# Side-chain substitutions in a nanobody against a PTS EIIB domain

The target is a PTS EIIB type-4 domain-containing protein from the Terrabacteria group.

Target sequence: MSVKNLVFTRIDDRLIHGQVMTAWIHQFPECAHIMVVDDQVSRDPFMTKMFQLLLPEGTSIETLSVEDAAPKLKEGLPKQTILLVKFPLTIQRLVDAGVDIDFVNIGGMGMSAGRQRFYKNISASPAEREILKELVSKGIKVEIRIVPANNAVSVEGLLRK

Starting nanobody, numbered sequentially along the chain: EVQLVESGGGLVQPGGSLTLSCAASGSTFGINDMAWYRQAPGKKRELVAEIEDDGSANYMDSVKGRFTISRDNAKNSVYLQMNSLRAEDTAVYYCAAFQRLSSGSSSYHWGQGTLVTVSS

Folding the sequences together gives this model.
């Protein structure tokens, strides 16, 4: 059973940035809330304040650790929410805690030390590729789609190559 | 440790053009995305355009077709060509950069801003 009112789950190590602000938030006109799940960001009130200043009027944001986010997601959300995380590992940790995520968008996993090109400008380390394989094996739909105008690319299909 | 310096702002008539420039200096390793934001008096700061290190760009709807973002990765610089300027484009324009660090941490950096005034 999927998470109530979770309308979109996105991996993007930039979190709140132009693609969210210019494109994705407008795909969900009834969505008034953003949940960022990241253990480091949740301890940084400056980052939370910065994100609040960038979001449209009427859109709220919270930043939570995995430990605090998991029970809220399992209980169900009171209003339509976009979930943003930096890493595939964060999704795996939520799923391991019993959160019923059935869909994940990959929007930003840029090149960095230890990562290798996976598809166009999406890069993943060997460990991150194994996490993506596990998510797919659990029946989670994982797609690369940078902006809504792009065609979605199945991660399951890429992993079979 | 990353310093962003904007230039190119000024007074211009409606329908005119300006080019904004921003150069990153200091510990610039790992800078991926660069962007332009703007803030008009009494309004929230809003994204104008962003560009990834491979040249992929995004624009806010109101500037599509009029503004072009570009970058020179060798110079760690980003540019905003603004054409067909309108009074509503009047704002302080801020350069921003996202830096991805190998330890799994990341940083956003902001410039001090450059004023663009579009007035007849």
């Amino acid at each position: 059973m999927s998470v109530k009112n979770l309308v979109f789950t996105r991996i993007d190590d930039r979190l709140i940035h132009g693609q969210v602000m210019t494109a994705w938030i407008h795909q969900f006109p009834e969505c008034a809330h953003i949940m960022v799940v990241d253990d480091q960001v949740s301890r940084d009130p400056f980052m939370t304040k910065m994100f609040q200043l960038l979001l449209p009027e009427g859109t709220s944001i919270e930043t939570l650790s995995v430990e605090d986010a998991a029970p809220k997601l399992k209980e169900g959300l009171p209003k339509q929410t976009i979930l943003l995380v930096k890493f595939p590992l964060t999704i795996q940790r939520l799923v391991d805690a019993g959160v019923d995520i059935d869909f994940v968008n990959i929007g930003g996993m840029g090149m960095s030390a230890g990562r290798q090109r996976f598809y166009k400008n999406i890069s993943a380390s060997p460990a991150e590729r194994e996490i993506l394989k596990e998510l797919v094996s659990k029946g989670i739909k994982v797609e690369i789609r940078i902006v809504p105008a792009n065609n979605a690319v199945s991660v399951e299909g890429l992993l079979r190559k | 440790e990353v310093q962003l310096v904007e230039s190119g702002g000024g007074l211009v008539q409606p329908g005119g053009s300006l080019t904004l420039s921003c150069a990153a200096s200091g510990s610039t390793f790992g800078i991926n995305d660069m962007a332009w934001y703007r803030q008009a008096p009494g309004k929230k700061r809003e994204l104008v355009a962003e560009i990834e290190d491979d040249g992929s760009a995004n624009y806010m709807d109101s500037v599509k077709g009029r503004f072009t973002i570009s970058r020179d990765n060798a110079k760690n610089s980003v540019y905003l060509q603004m054409n067909s300027l309108r009074a509503e484009d009047t704002a302080v324009y801020y350069c921003a950069a996202f830096q991805r660090l190998s330890s799994g941490s990341s940083s956003y950096h902001w410039g001090q801003g450059t004023l663009v005034t579009v007035s007849s």

All structures and binding outcomes described here are computational predictions, not measurements.

## Trial 1

With leucine in place of Gly104 in the binder's CDR3, the predicted interface is far more stable than that of the starting design. The glycine only grazes target Phe87, whereas leucine rests against target Leu89, so the gain probably comes from covering a hydrophobic patch. Elsewhere, binder Asn32 gains a hydrogen bond to target Arg14, binder Glu52 loses its salt bridge to that arginine, and the side chain of binder Ser106 releases target Lys86. This variant becomes the template, the best design so far, on which the next substitutions are made.

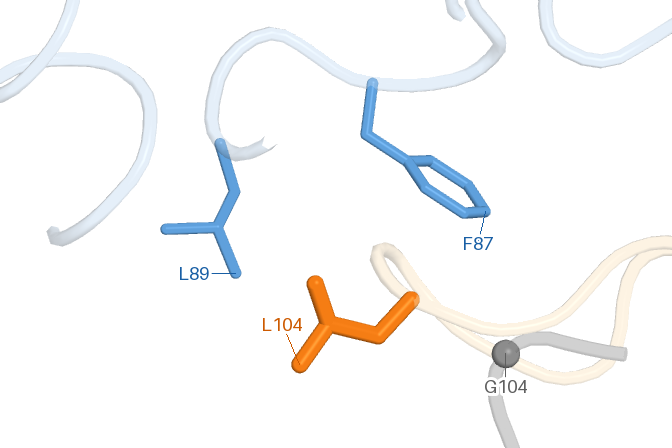
Leucine in place of Gly104 near target Phe87 and Leu89, with the old residue gray, the new one orange and the target blue. In every panel, a dashed line is a polar contact in that particular model; the description keeps to bonds found in a majority of the models.

## Trial 2

Asparagine in place of Ser103, with valine in place of Leu104, reduces predicted engagement relative to the template. The asparagine keeps the serine's contacts with target Ser112 and Arg115 and also reaches Ser125 and Glu128. Valine, however, loses target Leu89 and merely brushes Phe87. The added polar contacts may not repay the lost hydrophobic packing, and neither substitution is kept.

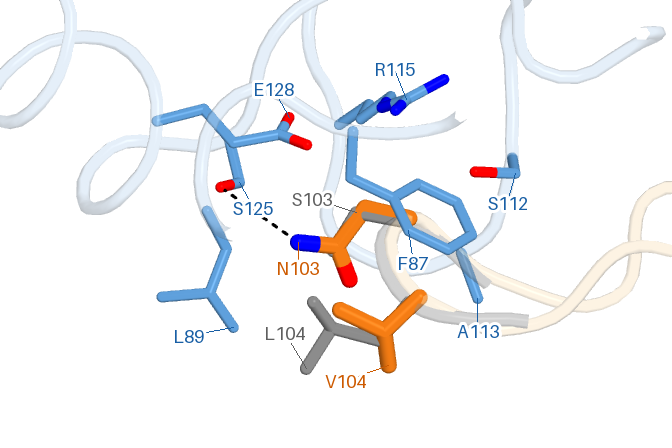
Asparagine in place of Ser103 and valine in place of Leu104, with target Phe87, Leu89, Arg115 and Ser125.

## Trial 3

The variant with leucine in place of Glu50, in CDR2, is predicted to engage the target far less strongly than the template. The local contacts hardly explain this: the glutamate only skims target His17, and the leucine Gly18. Binder Asn32 does lose target Arg14, and binder Leu104 slips from target Leu89 to Phe87, so removing the charge may affect how the whole nanobody sits. Glu50 stays.

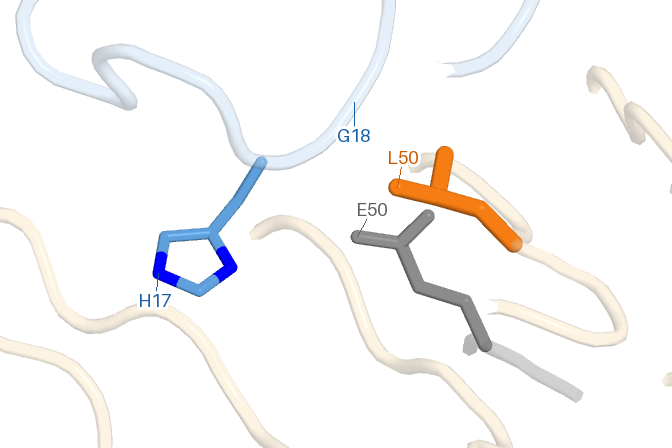
Leucine in place of Glu50, beside target His17 and Gly18.

## Trial 4

With lysine in place of both Arg100 and Tyr108 in CDR3, the binder's hold is expected to loosen greatly. In the template, Arg100 forms a salt bridge with target Asp13 and lies against Gly110 and Ser112, while binder Tyr108 lightly touches target His17 and Met47. The variant cannot be placed reliably. Lysine keeps the charge at position 100 but lacks arginine's flat, hydrogen-bonding guanidinium group, which may matter, although either substitution could be responsible. Both are dropped.

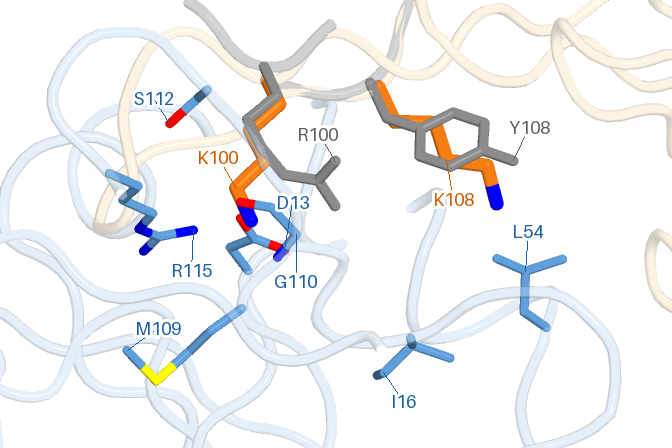
Lysine in place of Arg100 and Tyr108, laid onto the template's pose, with target Asp13, Leu54, Gly110 and Ser112.

## Trial 5

Threonine in place of Arg100 and lysine in place of Ser105 leave the modelled interface far less stable. No dependable binding mode emerges, so only the old contacts offer clues. Threonine cannot reproduce the salt bridge to target Asp13, and the lysine puts a charge where serine just reached the nonpolar target Phe87. The template is unchanged.

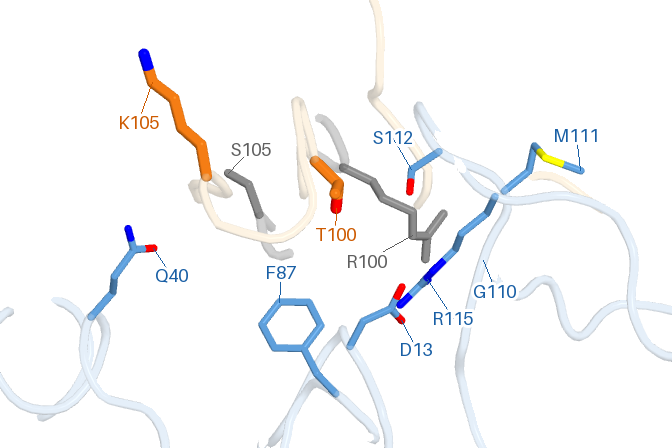
Threonine in place of Arg100 and lysine in place of Ser105, with target Asp13, Phe87 and Ser112.

## Trial 6

Threonine in place of Ser106, in CDR3, gives predicted engagement comparable to the template's. Both residues sit against target Asp13, hydrogen-bond to its backbone, and use their own backbone to bond with target Lys86. Threonine adds a side-chain bond to that lysine, and binder Leu104 picks up target Phe87, without clear benefit. A small hydroxyl side chain of either kind seems to serve, and the template keeps serine.

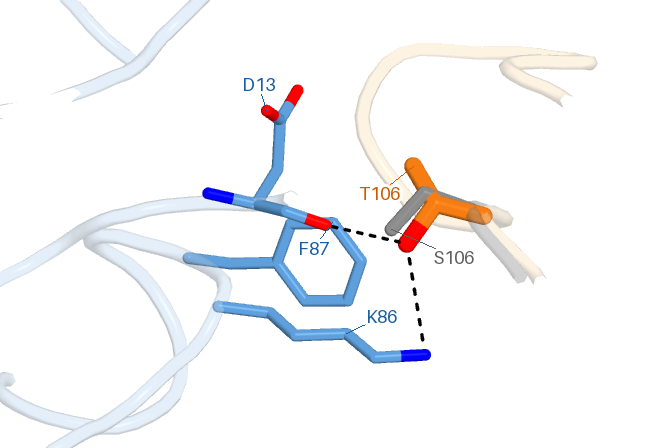
Threonine in place of Ser106, with target Asp13, Lys86 and Phe87.

## Trial 7

Carrying glutamine in place of Glu50 and tryptophan in place of Ser106, the binder is computed to engage far less strongly. Its position on the target becomes uncertain. Tryptophan replaces the hydroxyl that bonded to the backbone of target Asp13 with a bulky ring, while glutamine removes the same charge as in trial 3. Either could account for the loss, and neither is retained.

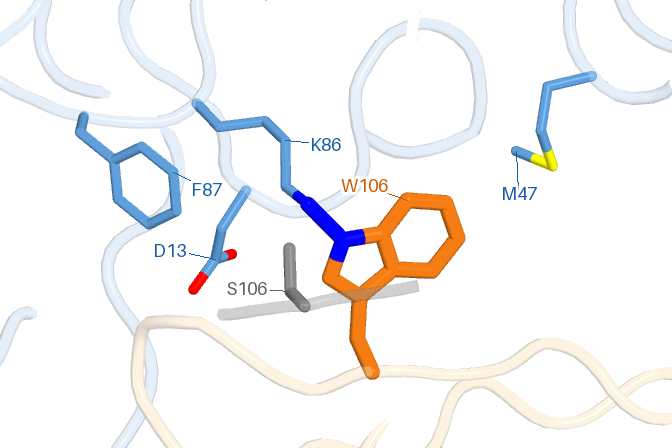
Tryptophan in place of Ser106, with target Asp13, Met47, Lys86 and Phe87.

## Trial 8

Given tryptophan in place of Arg100 and asparagine in place of Ser103, the predicted hold loosens sharply. There is no trustworthy structure from which to read new contacts. Tryptophan offers a flat surface but no charge to pair with target Asp13. The asparagine, replacing a serine that contacts target Ser112 and Arg115, also appeared in the weaker variant of trial 2 and may contribute. The template stands.

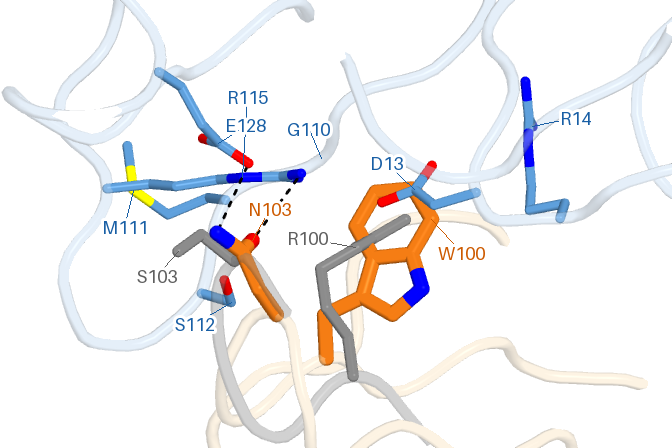
Tryptophan in place of Arg100 and asparagine in place of Ser103, with target Asp13, Ser112, Arg115 and Glu128.

## Trial 9

The computed interface is far less stable with glycine in place of Arg100 and proline in place of Leu104. The pair removes the side chains that meet target Asp13 and Leu89, and no convincing arrangement remains. Flexible glycine and constrained proline could also reshape CDR3. Both are discarded.

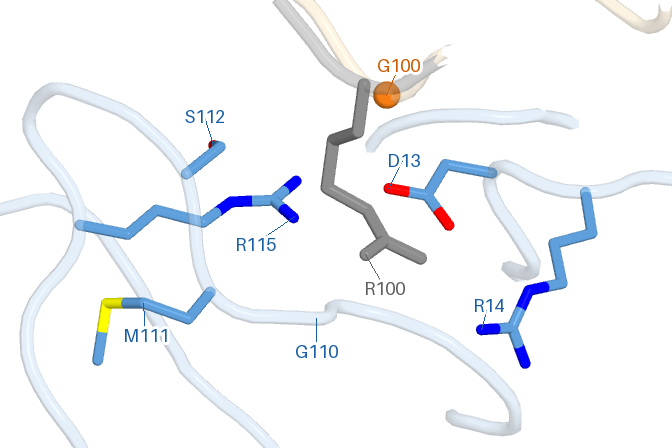
Glycine in place of Arg100, laid onto the template's pose, with target Asp13, Gly110 and Ser112.

## Trial 10

Arginine in place of Phe98, in CDR3, greatly reduces predicted engagement. The phenyl ring lies against target Asp13 and Arg14, and an aromatic face is a good partner for an arginine. The variant has no reliable orientation, plausibly because it loses that packing and brings a positive charge up to target Arg14. Phe98 is retained.

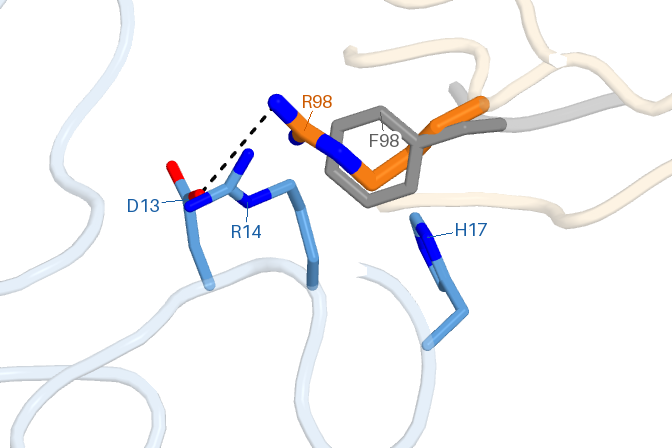
Arginine in place of Phe98, with target Asp13, Arg14 and His17.

## Trial 11

The variant with glutamate in place of Ser106 and methionine in place of Tyr108 is predicted to bind far more weakly. Its contacts are too uncertain to read, but glutamate would put a negative charge beside target Asp13, where serine offered a hydrogen bond. Methionine also removes an aromatic ring near target His17. The effects cannot be separated, and the template remains as it was.

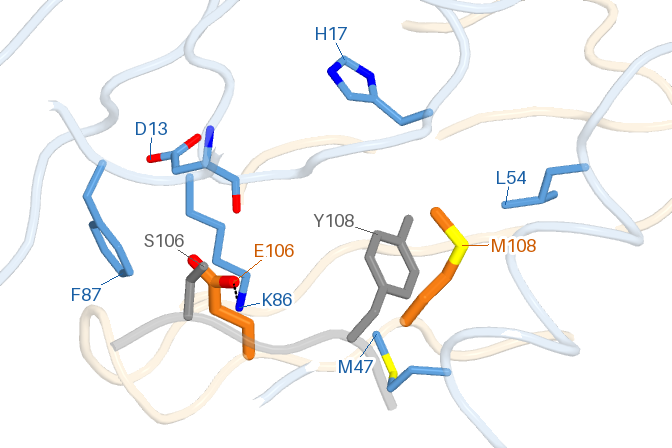
Glutamate in place of Ser106 and methionine in place of Tyr108, with target Asp13, His17, Met47 and Lys86.

## Trial 12

With phenylalanine in place of Glu52, in CDR2, and threonine in place of Ser106, the binder's hold is expected to tighten. The template's Glu52 has no consistent partner, whereas the ring settles against target Arg14, Asn121 and Ile146. The threonine now only skims target Asp13 and Lys86. Since it was neutral alone in trial 6, phenylalanine is the likely source of the gain.

Binder Glu50 also gains a salt bridge to target Arg14, binder Asn58 meets target Val147, and binder Asn32 switches from target Arg14 to the Met111 backbone. Some packing against target Leu53 and Arg115 is lost. Both substitutions enter the template.

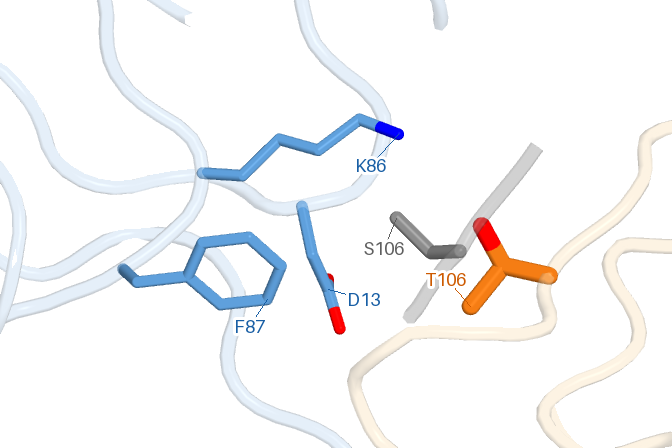
Threonine in place of Ser106, shown with target Asp13, Lys86 and Phe87.

## Trial 13

Leucine in place of Phe52, with threonine in place of Ser102 in CDR3, makes the modelled interface less stable. Leucine retains only a glancing contact with target Arg14, and the binder's Asn32 and Asn58 lose their new partners. Serine and threonine at position 102 are equally marginal against target Ser112 and Ala113. This suggests that position 52 benefits from a broad ring, though the leucine is not tested alone. Neither is kept.

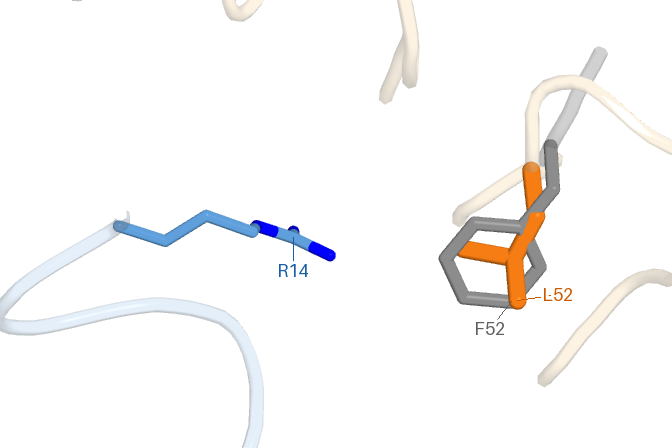
Leucine in place of Phe52 near target Arg14, with the template laid onto the new pose.

## Trial 14

Threonine in place of Asp54, in CDR2, and tryptophan in place of Tyr108 improve predicted engagement. The aspartate only brushes target Lys120 and Asn121, whereas threonine hydrogen-bonds to Asn121, as binder Ser56 now does too. Tryptophan keeps the tyrosine's packing against target His17 and extends it to Arg14. Both the polar contacts and the larger ring could help, and the two substitutions pass into the template together.

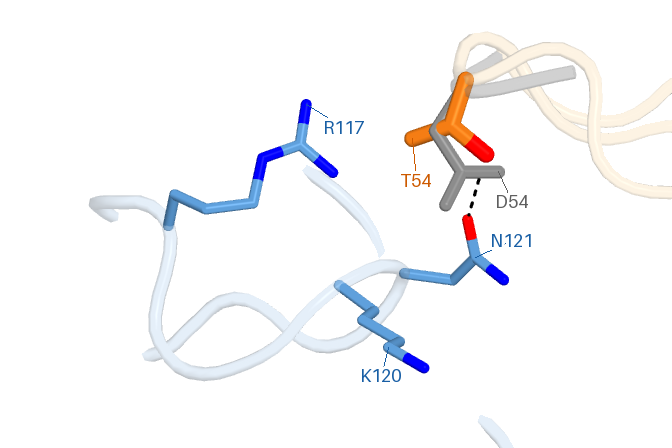
Threonine in place of Asp54, with target Arg117, Lys120 and Asn121.

## Trial 15

With glutamine in place of Asn58 in CDR2 and isoleucine in place of Leu101 in CDR3, the binder is computed to engage less strongly. The longer amide leaves target Val147 and scarcely reaches Gln19. Isoleucine loses the main-chain hydrogen bond to target Ala113, perhaps because branching near the backbone alters the loop. Binder Phe52 also loses target Ile146, and binder Ser56 loses target Asn121. The template is unchanged.

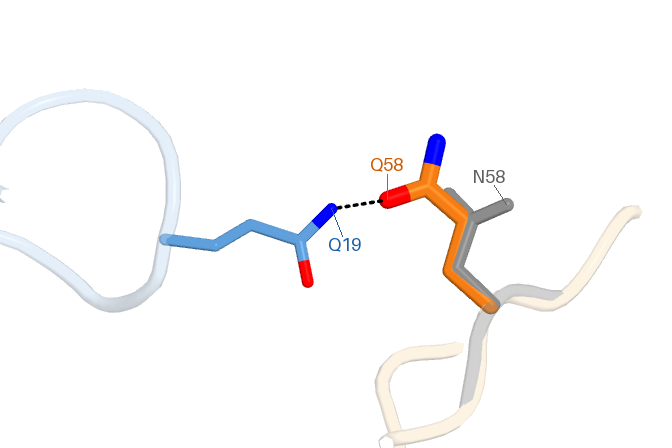
Glutamine in place of Asn58 near target Gln19, with the template laid onto the new pose.

## Trial 16

With glutamine alone in place of Glu50, the predicted hold loosens greatly. In this template the glutamate forms a salt bridge with target Arg14 and a hydrogen bond with Gln19. Glutamine keeps no steady contact, and the binder shifts, losing hydrogen bonds to the target backbone at His17, Leu53 and Met111. Since glutamine is nearly the same size, and leucine also fared badly here, the negative charge is probably what counts. Glu50 stays.

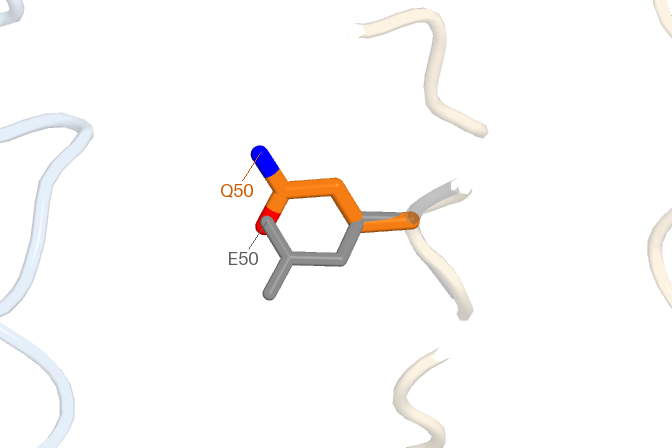
Glutamine in place of Glu50, with the template laid onto the new pose and no target residues drawn.

## Trial 17

The predicted interface is far less stable with lysine in place of Phe98 and histidine in place of Arg100. Both original residues press against target Asp13, and the variant cannot be positioned with confidence. Lysine would set a positive charge near target Arg14, while histidine, shorter than arginine and mostly neutral, is unlikely to preserve the salt bridge. Neither is carried forward.

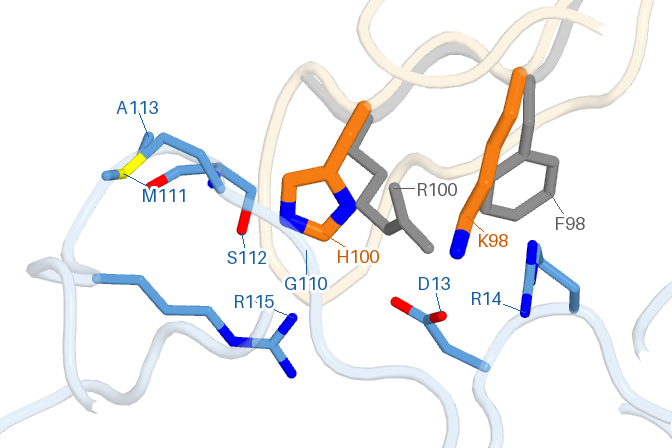
Lysine in place of Phe98 and histidine in place of Arg100, laid onto the template's pose, with target Asp13, Arg14 and Ser112.

## Trial 18

Phenylalanine in place of both Thr106 and Trp108 reduces predicted engagement. At position 106, a faint contact with target Lys86 gives way to packing against Asp13 and Phe87. At 108, the smaller ring keeps target His17 but loses Arg14. Hydrogen bonds to the target backbone also disappear, from binder Lys44 to target Leu53 and Leu55, and from binder Leu101 to target Ala113. The new packing apparently does not offset these losses, and both substitutions are dropped.

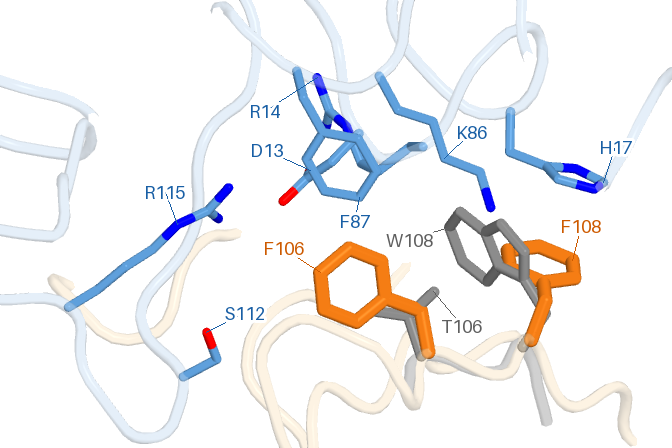
Phenylalanine in place of Thr106 and Trp108, with target Asp13, Arg14, His17 and Phe87.

## The final design and what the target favors

The best design is the template from trial 14, predicted to bind far better than the starting nanobody and modelled with a confident interface. Its new residues are Phe52, Thr54, Leu104, Thr106 and Trp108.

Final sequence: EVQLVESGGGLVQPGGSLTLSCAASGSTFGINDMAWYRQAPGKKRELVAEIFDTGSANYMDSVKGRFTISRDNAKNSVYLQMNSLRAEDTAVYYCAAFQRLSSLSTSWHWGQGTLVTVSS

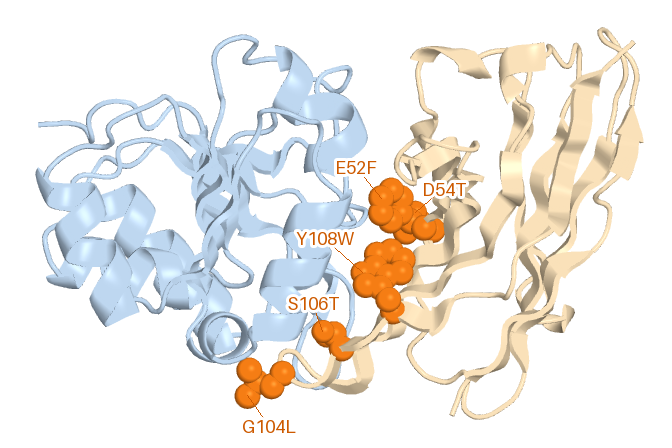
The final complex, with the target pale blue, the binder pale orange and side chains that differ from the start as orange spheres.

The predictions favor a binder organized around target Asp13 and Arg14, with an opposite charge for each and aromatic rings alongside. Binder Glu50 and Asp33 pair with the arginine, and the need for an acid at 50 is supported by single substitutions. Binder Arg100 pairs with the aspartate, despite lying near target Arg14 and Arg115. Every variant lacking it fares far worse, though each carries a second substitution. The favored rings are phenylalanine at binder positions 98 and 52 and, on evidence from paired substitutions only, tryptophan at 108.

Around this center, the predictions favor leucine at binder position 104 for the target's Phe87 and Leu89 patch, and serine or threonine at 106. Small hydroxyl side chains at binder positions 54 and 56 suit target Asn121, and binder Asn58 suits target Val147. The binder's Asn32, Leu101 and framework residues Tyr37 and Lys44 secure the target's backbone.

They argue against neutralizing binder position 50 or putting a positive charge at 98, and more tentatively against shrinking the side chains at 52, 104 and 108 or making 106 bulky or acidic.